Target, a nitrile hydratase alpha/thiocyanate hydrolase gamma domain-containing protein from Paenibacillaceae (possibly one domain of it): MSEAILRNQVIQKAWEDPGFKQRLLTDPKAALQEALGIELPDNITLRTVEEASNEFYLVIPPSPASGVMKTDLTTLSTW

Starting antibody Fv, with the heavy and light chains each numbered sequentially: VH: EVQLVESGGGLVQPGGSLRLSCAASGFTLSDYWIHWVRQAPGKGLEWVASILPSSGMTSYADSVKGRFTISADTSKNTAYLQMNSLRAEDTAVYYCARIKDTSFDYWGQGTLVTVSS VL: DIQMTQSPSSLSASVGDRVTITCRASQSVKDNVAWYQQKPGKAPKLLIYSADKLESGVPSRFSGSRSGTDFTLTISSLQPEDFATYYCQQNFLLRITFGQGTKVEIK

A model of the two together, with the target as the first chain:
């Protein structure tokens, strides 16, 4: 499963489960662990935001030259 | 020529430890979710653990959480399963498998772990 | 976690028969279901992914379908090489679960 598929499934769960959504917005690493048993390393920071109907976020990833894999940037903020 | 080759299985006493390896060739390990799936003799398939090596994200089945640790060394293109506090019910053939989308498109041939007094 | 209830546990059929194996998910998994064939002493082999899509290299006599939370694997005309055990599998949110398996015997 690519990271994008899991990310979309997590978003879908947040739409369907208000308690999970609230937890995910407050402490996303804890939400993933508590609800799904998914563990992220301590050196990873995960941030979440909820878009309002008239808000969009432009996310600037690290440069491709840095060796960070560029995946699913088009799915993070718009639809 | 995608291949996954498991190794490290054997006979161990209850409470003991083993480390399994899954050597990947024909693809870059860090690009995929890698999983361990086990099958007790004469029984069905059971998911054990998953890792995405690029981020270090992991997940474990409840039956092994706290006892097993999945890891990867991307420089060796190899995933590992460290199994501690082994129990008789952990006796199984252990497969490593790669996910494409949501399904396991390649599996290794498996390595047998026997936990017996 | 989501349970996959597979039936039957075993069946016996003749070459040329139409064979149907079913799985029911305990809650919605959408199309996130796969079917595997496993022969004795071998690793499982992917047949069907995304509920109804045929994996490359798999004979067209195999097909999959979904109705709600009910999933079906069909072999339209059973061949001698189709003797095996078949598993369904769901993967929603990485909480992967398999059906109990169906052993198909030829004769």
């Amino acid at each position: 499963m690519s990271e994008a598929i899991l990310r979309n499934q997590v978003i879908q769960k947040a739409w369907e489960d208000p308690g999970f959504k609230q937890r995910l917005l407050t402490d996303p690493k804890a939400a993933l662990q508590e609800a799904l048993g998914i563990e992220l390393p301590d050196n990873i920071t995960l941030r979440t935001v909820e878009e309002a109907s008239n808000e969009f976020y432009l996310v600037i990833p690290p440069s491709p030259a840095s060796g960070v894999m560029k995946t699913d940037l088009t799915t993070l903020s718009t639809w | 020529e995608v291949q996954l080759v498991e190794s490290g299985g054997g006979l161990v006493q209850p409470g003991g430890s083993l480390r399994l390896s899954c050597a990947a060739s024909g693809f870059t390990l860090s690009d995929y979710w890698i999983h361990w799936v086990r099958q007790a003799p004469g029984k069905g398939l059971e998911w054990v653990a998953s890792i995405l090596p690029s981020s270090g994200m992991t997940s474990y089945a409840d039956s092994v959480k706290g006892r097993f640790t999945i890891s990867a060394d991307t420089s060796k293109n190899t995933a590992y399963l460290q199994m501690n506090s082994l129990r008789a019910e952990d006796t199984a053939v252990y497969y490593c498998a790669r996910i494409k989308d949501t399904s396991f498109d390649y599996w290794g041939q498996g390595t047998l772990v026997t936990v017996s007094s | 976690d989501i349970q996959m209830t597979q039936s039957p546990s075993s069946l016996s059929a003749s070459v040329g028969d139409r064979v149907t194996i079913t799985c029911r998910a305990s809650q919605s998994v959408k199309d996130n279901v796969a079917w595997y064939q496993q022969k004795p002493g071998k690793a499982p082999k992917l047949l069907i992914y995304s509920a109804d899509k045929l994996e490359s290299g798999v004979p067209s006599r195999f097909s999959g379908s979904r109705s709600g939370t009910d999933f079906t694997l069909t072999i339209s005309s059973l061949q001698p090489e189709d003797f095996a055990t078949y598993y369904c599998q769901q993967n929603f949110l990485l909480r992967i679960t398999f059906g109990q398996g169906t052993k198909v015997e030829i004769k």

The site takes in the target's N-terminal helix and a stretch running from L36 into the loop beyond it. At the start, heavy-chain W33, L52, I99 and D101 gather around target M1, E3, I5 and L6. Heavy-chain M57, T58 and Y60 meet the loop at target E39 and L40. Light-chain F92, L93 and L94, in CDR-L3, reach target L6, Q9, V10, K13, L36 and I38. All structures and binding effects here are computed, not measured, and may be mistaken.

Our model estimates that heavy-chain D101I greatly diminishes binding. The original aspartate, in CDR-H3, lies against target I5, but with isoleucine the complex can no longer be placed reliably. A hydrophobic partner for I5 is chemically reasonable. Isoleucine's branch next to the backbone may suit this loop poorly, though there are no new contacts to check that against. D101 stays.

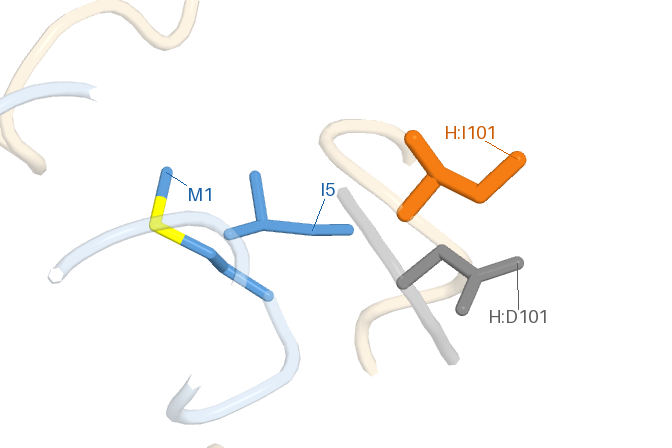
Heavy-chain D101I near target M1 and I5, with the old side chain in gray, the new one in orange and target residues in blue. Each close-up shows one of several predicted models, with close polar atoms joined by dashes; some don't hold up in repeat predictions, and the text doesn't count them.

With light-chain F92W, predicted binding improves. Phenylalanine rests on target Q9, while tryptophan covers both Q9 and Q12, about a turn further along the helix. The broader ring probably offers a better surface for these long glutamine side chains. Heavy-chain M57 also picks up target I38. This variant becomes the running best.

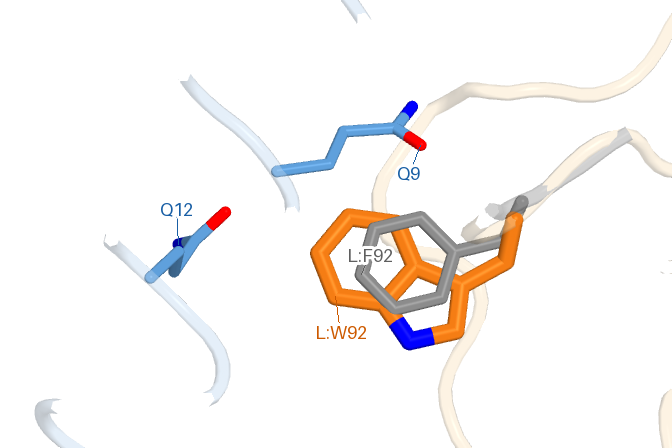
Light-chain F92W beside target Q9 and Q12.

Heavy-chain T58S vs. the running best in predicted binding: a tie. Either residue in this CDR-H2 position hydrogen-bonds to target E39 backbone to backbone, which would explain why threonine's methyl group is dispensable. Heavy-chain M57 loses target I38 at no evident cost. T58 is kept.

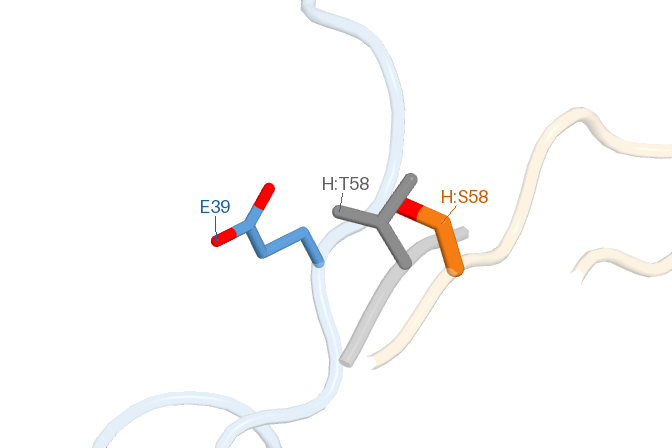
Heavy-chain T58S beside target E39.

The model estimates that heavy-chain G56W and T102V together diminish binding. In CDR-H2, G56 only grazes target E39 and P41, whereas tryptophan settles against P41 and I44. In CDR-H3, valine stays as loosely associated with target I5 and Q9 as threonine was. The added packing does not explain the loss, and the blame cannot be assigned to either mutation. Both are dropped.

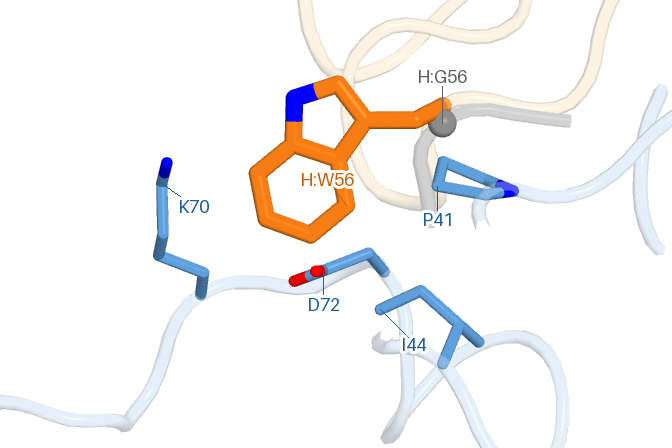
Heavy-chain G56W with target P41, I44, K70 and D72.

With heavy-chain S59L, predicted binding holds steady. Serine sits at the edge of target L36 and G37, and leucine reaches target I38. Light-chain R95 gains packing and a hydrogen bond to the backbone of target L36, and heavy-chain M57 meets target L73. However, light-chain L94 lets go of I38, so the new leucine may largely take over a surface that was already covered. S59 remains.

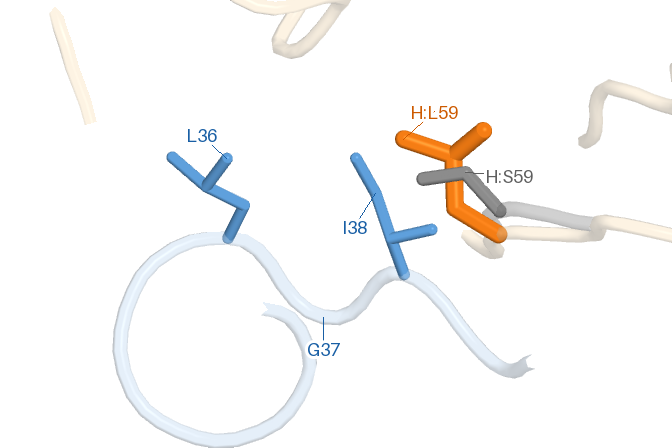
Heavy-chain S59L with target L36, G37 and I38.

Heavy-chain D101S against the running best: the prediction is a draw. Serine gives up the packing on target I5 and merely brushes S2 and I5, while heavy-chain L52 and M57 acquire the target's C-terminal W79. Aspartate's charge seems unnecessary here, so losing it is unlikely to explain the isoleucine result. The mutation is not carried forward.

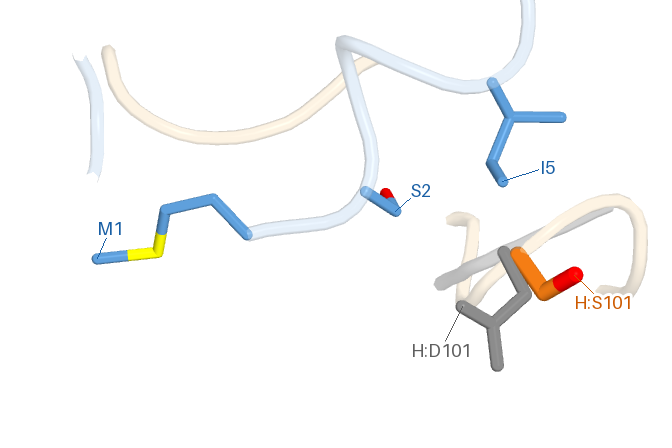
Heavy-chain D101S near target M1, S2 and I5.

By our model's estimate, heavy-chain T102S does not change binding. Both small hydroxyl side chains make only glancing contact with target I5 and Q9, so removing a methyl group probably removes little from the interface. Heavy-chain L52 and M57 again meet target W79, and again there is no net benefit. T102 stays.

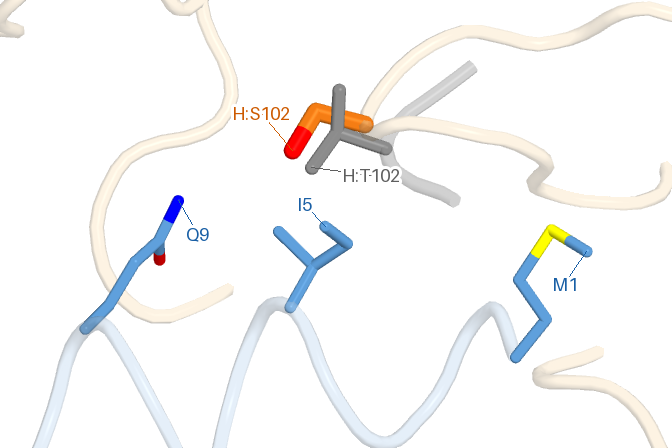
Heavy-chain T102S near target M1, I5 and Q9.

With heavy-chain G56D, computed binding stays about level. Aspartate makes firmer contact with target P41 than glycine does, while heavy-chain M57 slips off target I38. The position evidently has room for a side chain, though a carboxylate has little to offer a proline ring. Glycine is retained.

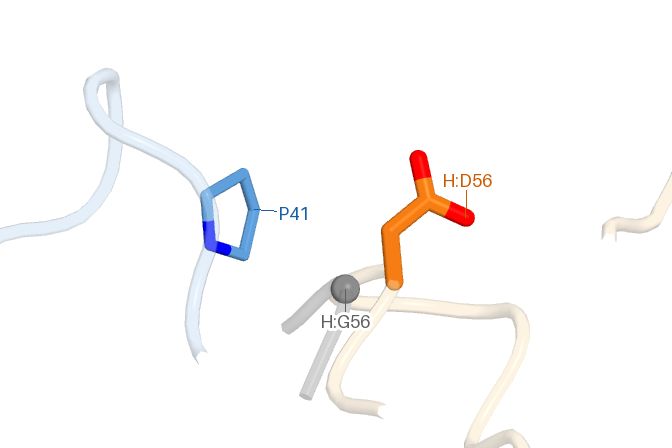
Heavy-chain G56D beside target P41.

Light-chain L93N vs. the running best in predicted binding: a large advantage to the running best. Leucine nestles among target Q9, V10, K13 and L36, and its backbone hydrogen-bonds to Q9. With asparagine, no dependable binding arrangement emerges. The two residues are similar in size, so the likely problem is a polar amide in a spot lined by valine, leucine and the hydrocarbon part of lysine. L93 stays.

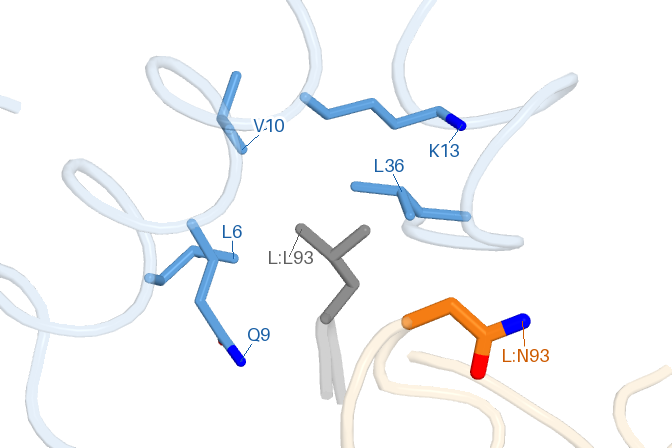
Light-chain L93N among target L6, Q9, V10, K13 and L36.

Our model estimates that heavy-chain D101S combined with light-chain N32R diminishes binding. Serine again loosens the contact with target I5, and heavy-chain L52 and M57 again find target W79. In CDR-L1, arginine skims target Q9 just as asparagine did. Because D101S alone is neutral on this same running best, suspicion falls on N32R or on the pairing. The arginine adds bulk and charge without finding a salt bridge on the target. Neither mutation is kept.

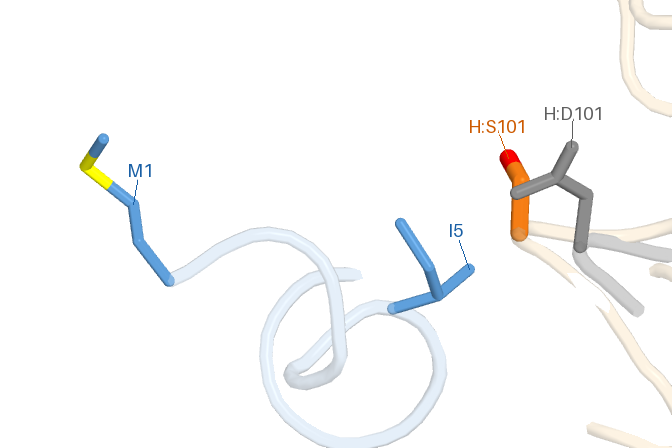
Heavy-chain D101S, one of the paired mutations, near target M1 and I5.

With heavy-chain I99E, predicted binding improves. Isoleucine in this CDR-H3 position leans on target M1, whereas glutamate has no persistent target contact, so the contacts do not account for the gain. A negative charge might suit the nearby positive amino terminus, or it might alter how the loop sits, but both ideas are conjecture. I99E joins F92W in the running best.

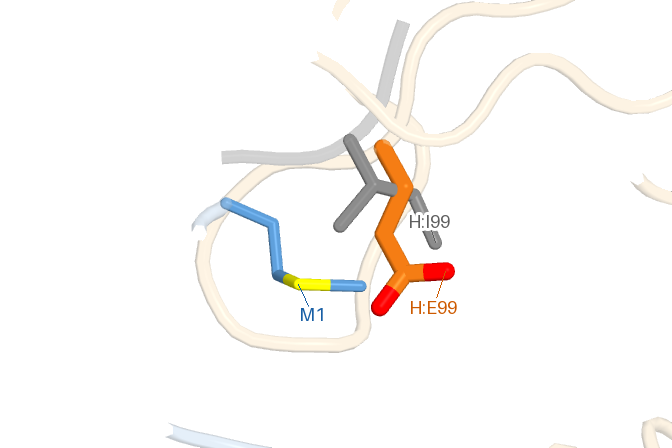
Heavy-chain I99E near target M1.

Light-chain L94V compared with the running best: the predicted advantage goes to the running best. Leucine here lies against target I38, while valine touches target L6 instead. Both are hydrophobic, so the difference is probably one of reach and shape, with the shorter valine unable to extend to the target's loop. L94 is retained.

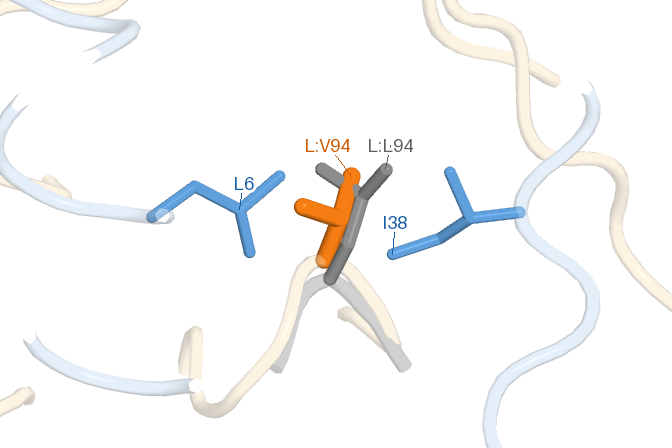
Light-chain L94V with target L6 and I38.

The model estimates that light-chain N91H sharply diminishes binding. Asparagine has only marginal contact with target Q9. The histidine variant gains a hydrogen bond to Q9, but through its backbone, so the ring itself is not the partner. The contacts leave the loss unexplained, although asparagine may help shape CDR-L3 in a way the larger ring cannot. N91 stays.

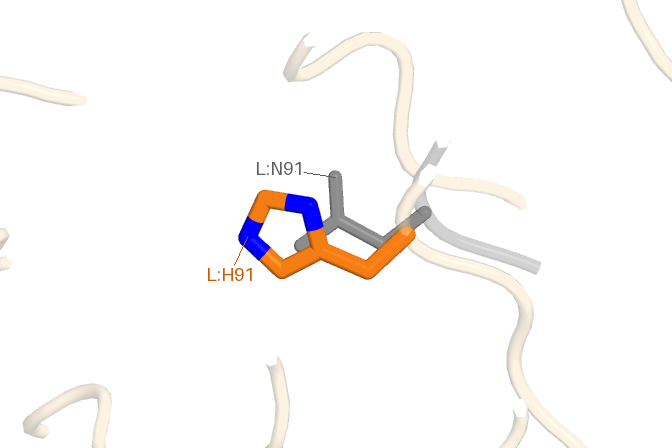
Light-chain N91H, with no target residue close enough to be drawn.

With heavy-chain D31L, predicted binding is essentially unchanged. This CDR-H1 aspartate just grazes target M1, and leucine finds no lasting partner. Exchanging a charge for a hydrophobic group probably matters little because the position lies at the rim of the interface. D31 is kept.

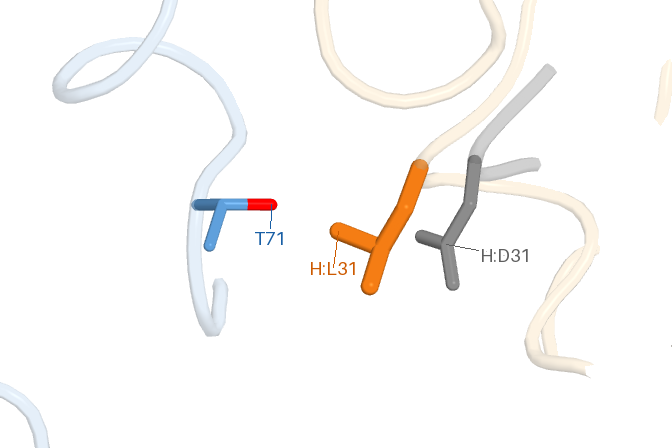
Heavy-chain D31L near target T71.

Light-chain N91L vs. the running best in computed binding: advantage to the running best, by a smaller margin than with histidine. The same backbone hydrogen bond to target Q9 replaces asparagine's faint contact. An aromatic and an aliphatic replacement both gain this bond and still lose, which suggests that the asparagine side chain has a structural job within the antibody. N91 again stays.

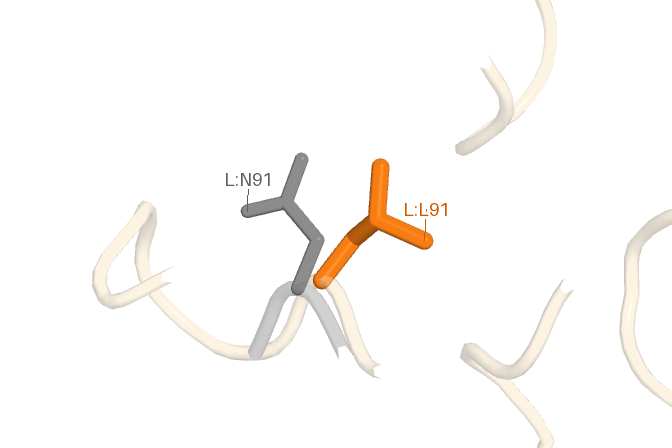
Light-chain N91L, with no target residue near enough to appear.

Our model estimates that heavy-chain T102W diminishes binding. Threonine hardly reaches target I5 and Q9, while tryptophan presses against I5, L6 and Q9. That extra contact may come at the price of crowding the helix or straining CDR-H3. A preference for small residues would also fit the neutral serine result, while the valine variant is uninformative because it carried a second mutation. T102 remains.

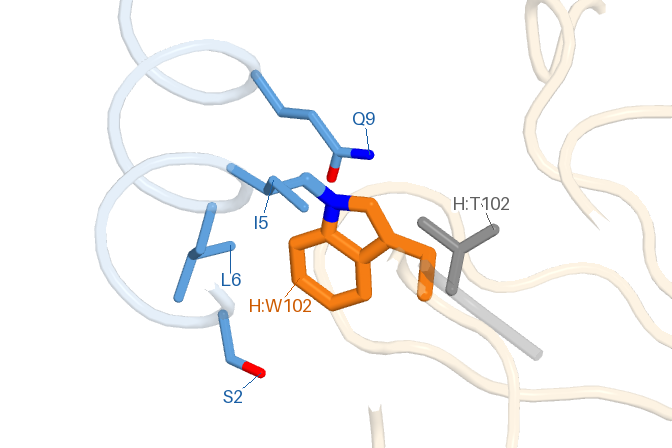
Heavy-chain T102W against target S2, I5, L6 and Q9.

With heavy-chain S54I, predicted binding holds steady. Serine and isoleucine alike stay at the fringe of target E3. A larger hydrophobic side chain presumably gains little when its nearest partner is a carboxylate that it hardly reaches. S54 is left in place.

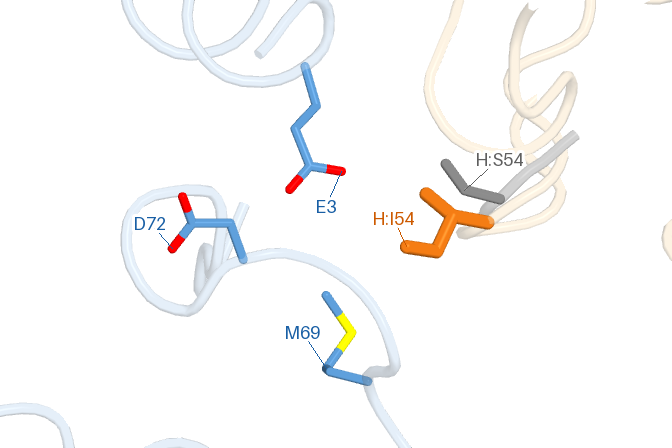
Heavy-chain S54I near target E3, M69 and D72.

Heavy-chain W33F with D101L vs. the running best in predicted binding: advantage to the variant. In the running best, W33 in CDR-H1 rests on target L6, and phenylalanine contacts both S2 and L6. Position 101 by now only brushes target I5, and leucine does the same. Heavy-chain M57 and light-chain L94 also close onto target L6. The smaller ring may let these side chains gather more snugly around it, but neither mutation is tested alone, so the credit belongs to the pair. Leucine's acceptance suggests that hydrophobicity alone was not the trouble with D101I, although the surrounding sequence now differs. Both mutations are kept.

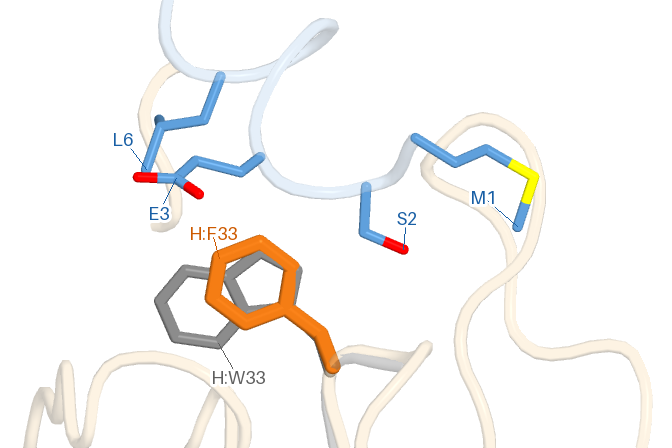
Heavy-chain W33F with target M1, S2, E3 and L6.

The best design overall carries light-chain F92W and heavy-chain W33F, I99E and D101L. It is predicted to bind far better than the starting antibody, and its interface is modelled with confidence.

Final sequence: VH: EVQLVESGGGLVQPGGSLRLSCAASGFTLSDYFIHWVRQAPGKGLEWVASILPSSGMTSYADSVKGRFTISADTSKNTAYLQMNSLRAEDTAVYYCAREKLTSFDYWGQGTLVTVSS VL: DIQMTQSPSSLSASVGDRVTITCRASQSVKDNVAWYQQKPGKAPKLLIYSADKLESGVPSRFSGSRSGTDFTLTISSLQPEDFATYYCQQNWLLRITFGQGTKVEIK

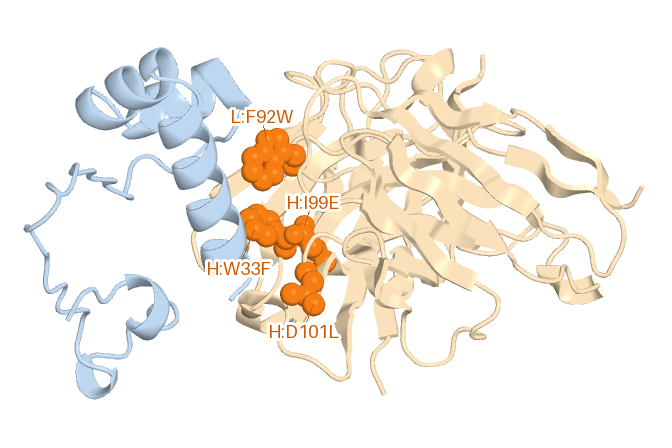
The final complex, with the target in pale blue, the antibody in pale orange and side chains that differ from the start as orange spheres.

Against this target, the predictions favor hydrophobic side chains fitted between the N-terminal helix and the stretch from L36 to L40. CDR-L3 carries much of this interface. Light-chain 93 calls for a nonpolar residue such as leucine against target V10, K13 and L36. Position 94 does better with leucine, which in the final design spans target L6 and I38, and position 92 with a broad tryptophan over target Q9 and Q12. At the edges, light-chain R95 rests on target L36 and K30 forms a salt bridge with target E16, though neither is tested by mutation.

On the heavy chain, the favored arrangement has F33 and M57 sharing target L6, with M57 also covering I38 and L40. L52 lies against target E3, while Y60 and the backbone of position 58 hold target E39. Glutamate is preferred to isoleucine at heavy-chain 99 for reasons the contacts do not reveal, and leucine at 101 is supported only alongside F33. Heavy-chain 31, 54, 56, 58 and 59 each accept a single substitution without predicted gain.

The predictions argue against a polar amide at light-chain 93, a shorter side chain at 94, and replacing asparagine at 91 with histidine or leucine. They also disfavor isoleucine at heavy-chain 101, tryptophan at heavy-chain 102 and, less certainly, arginine at light-chain 32. Added contact alone is a poor guide here, since several variants gain packing or a hydrogen bond and are still predicted to bind no better, or worse.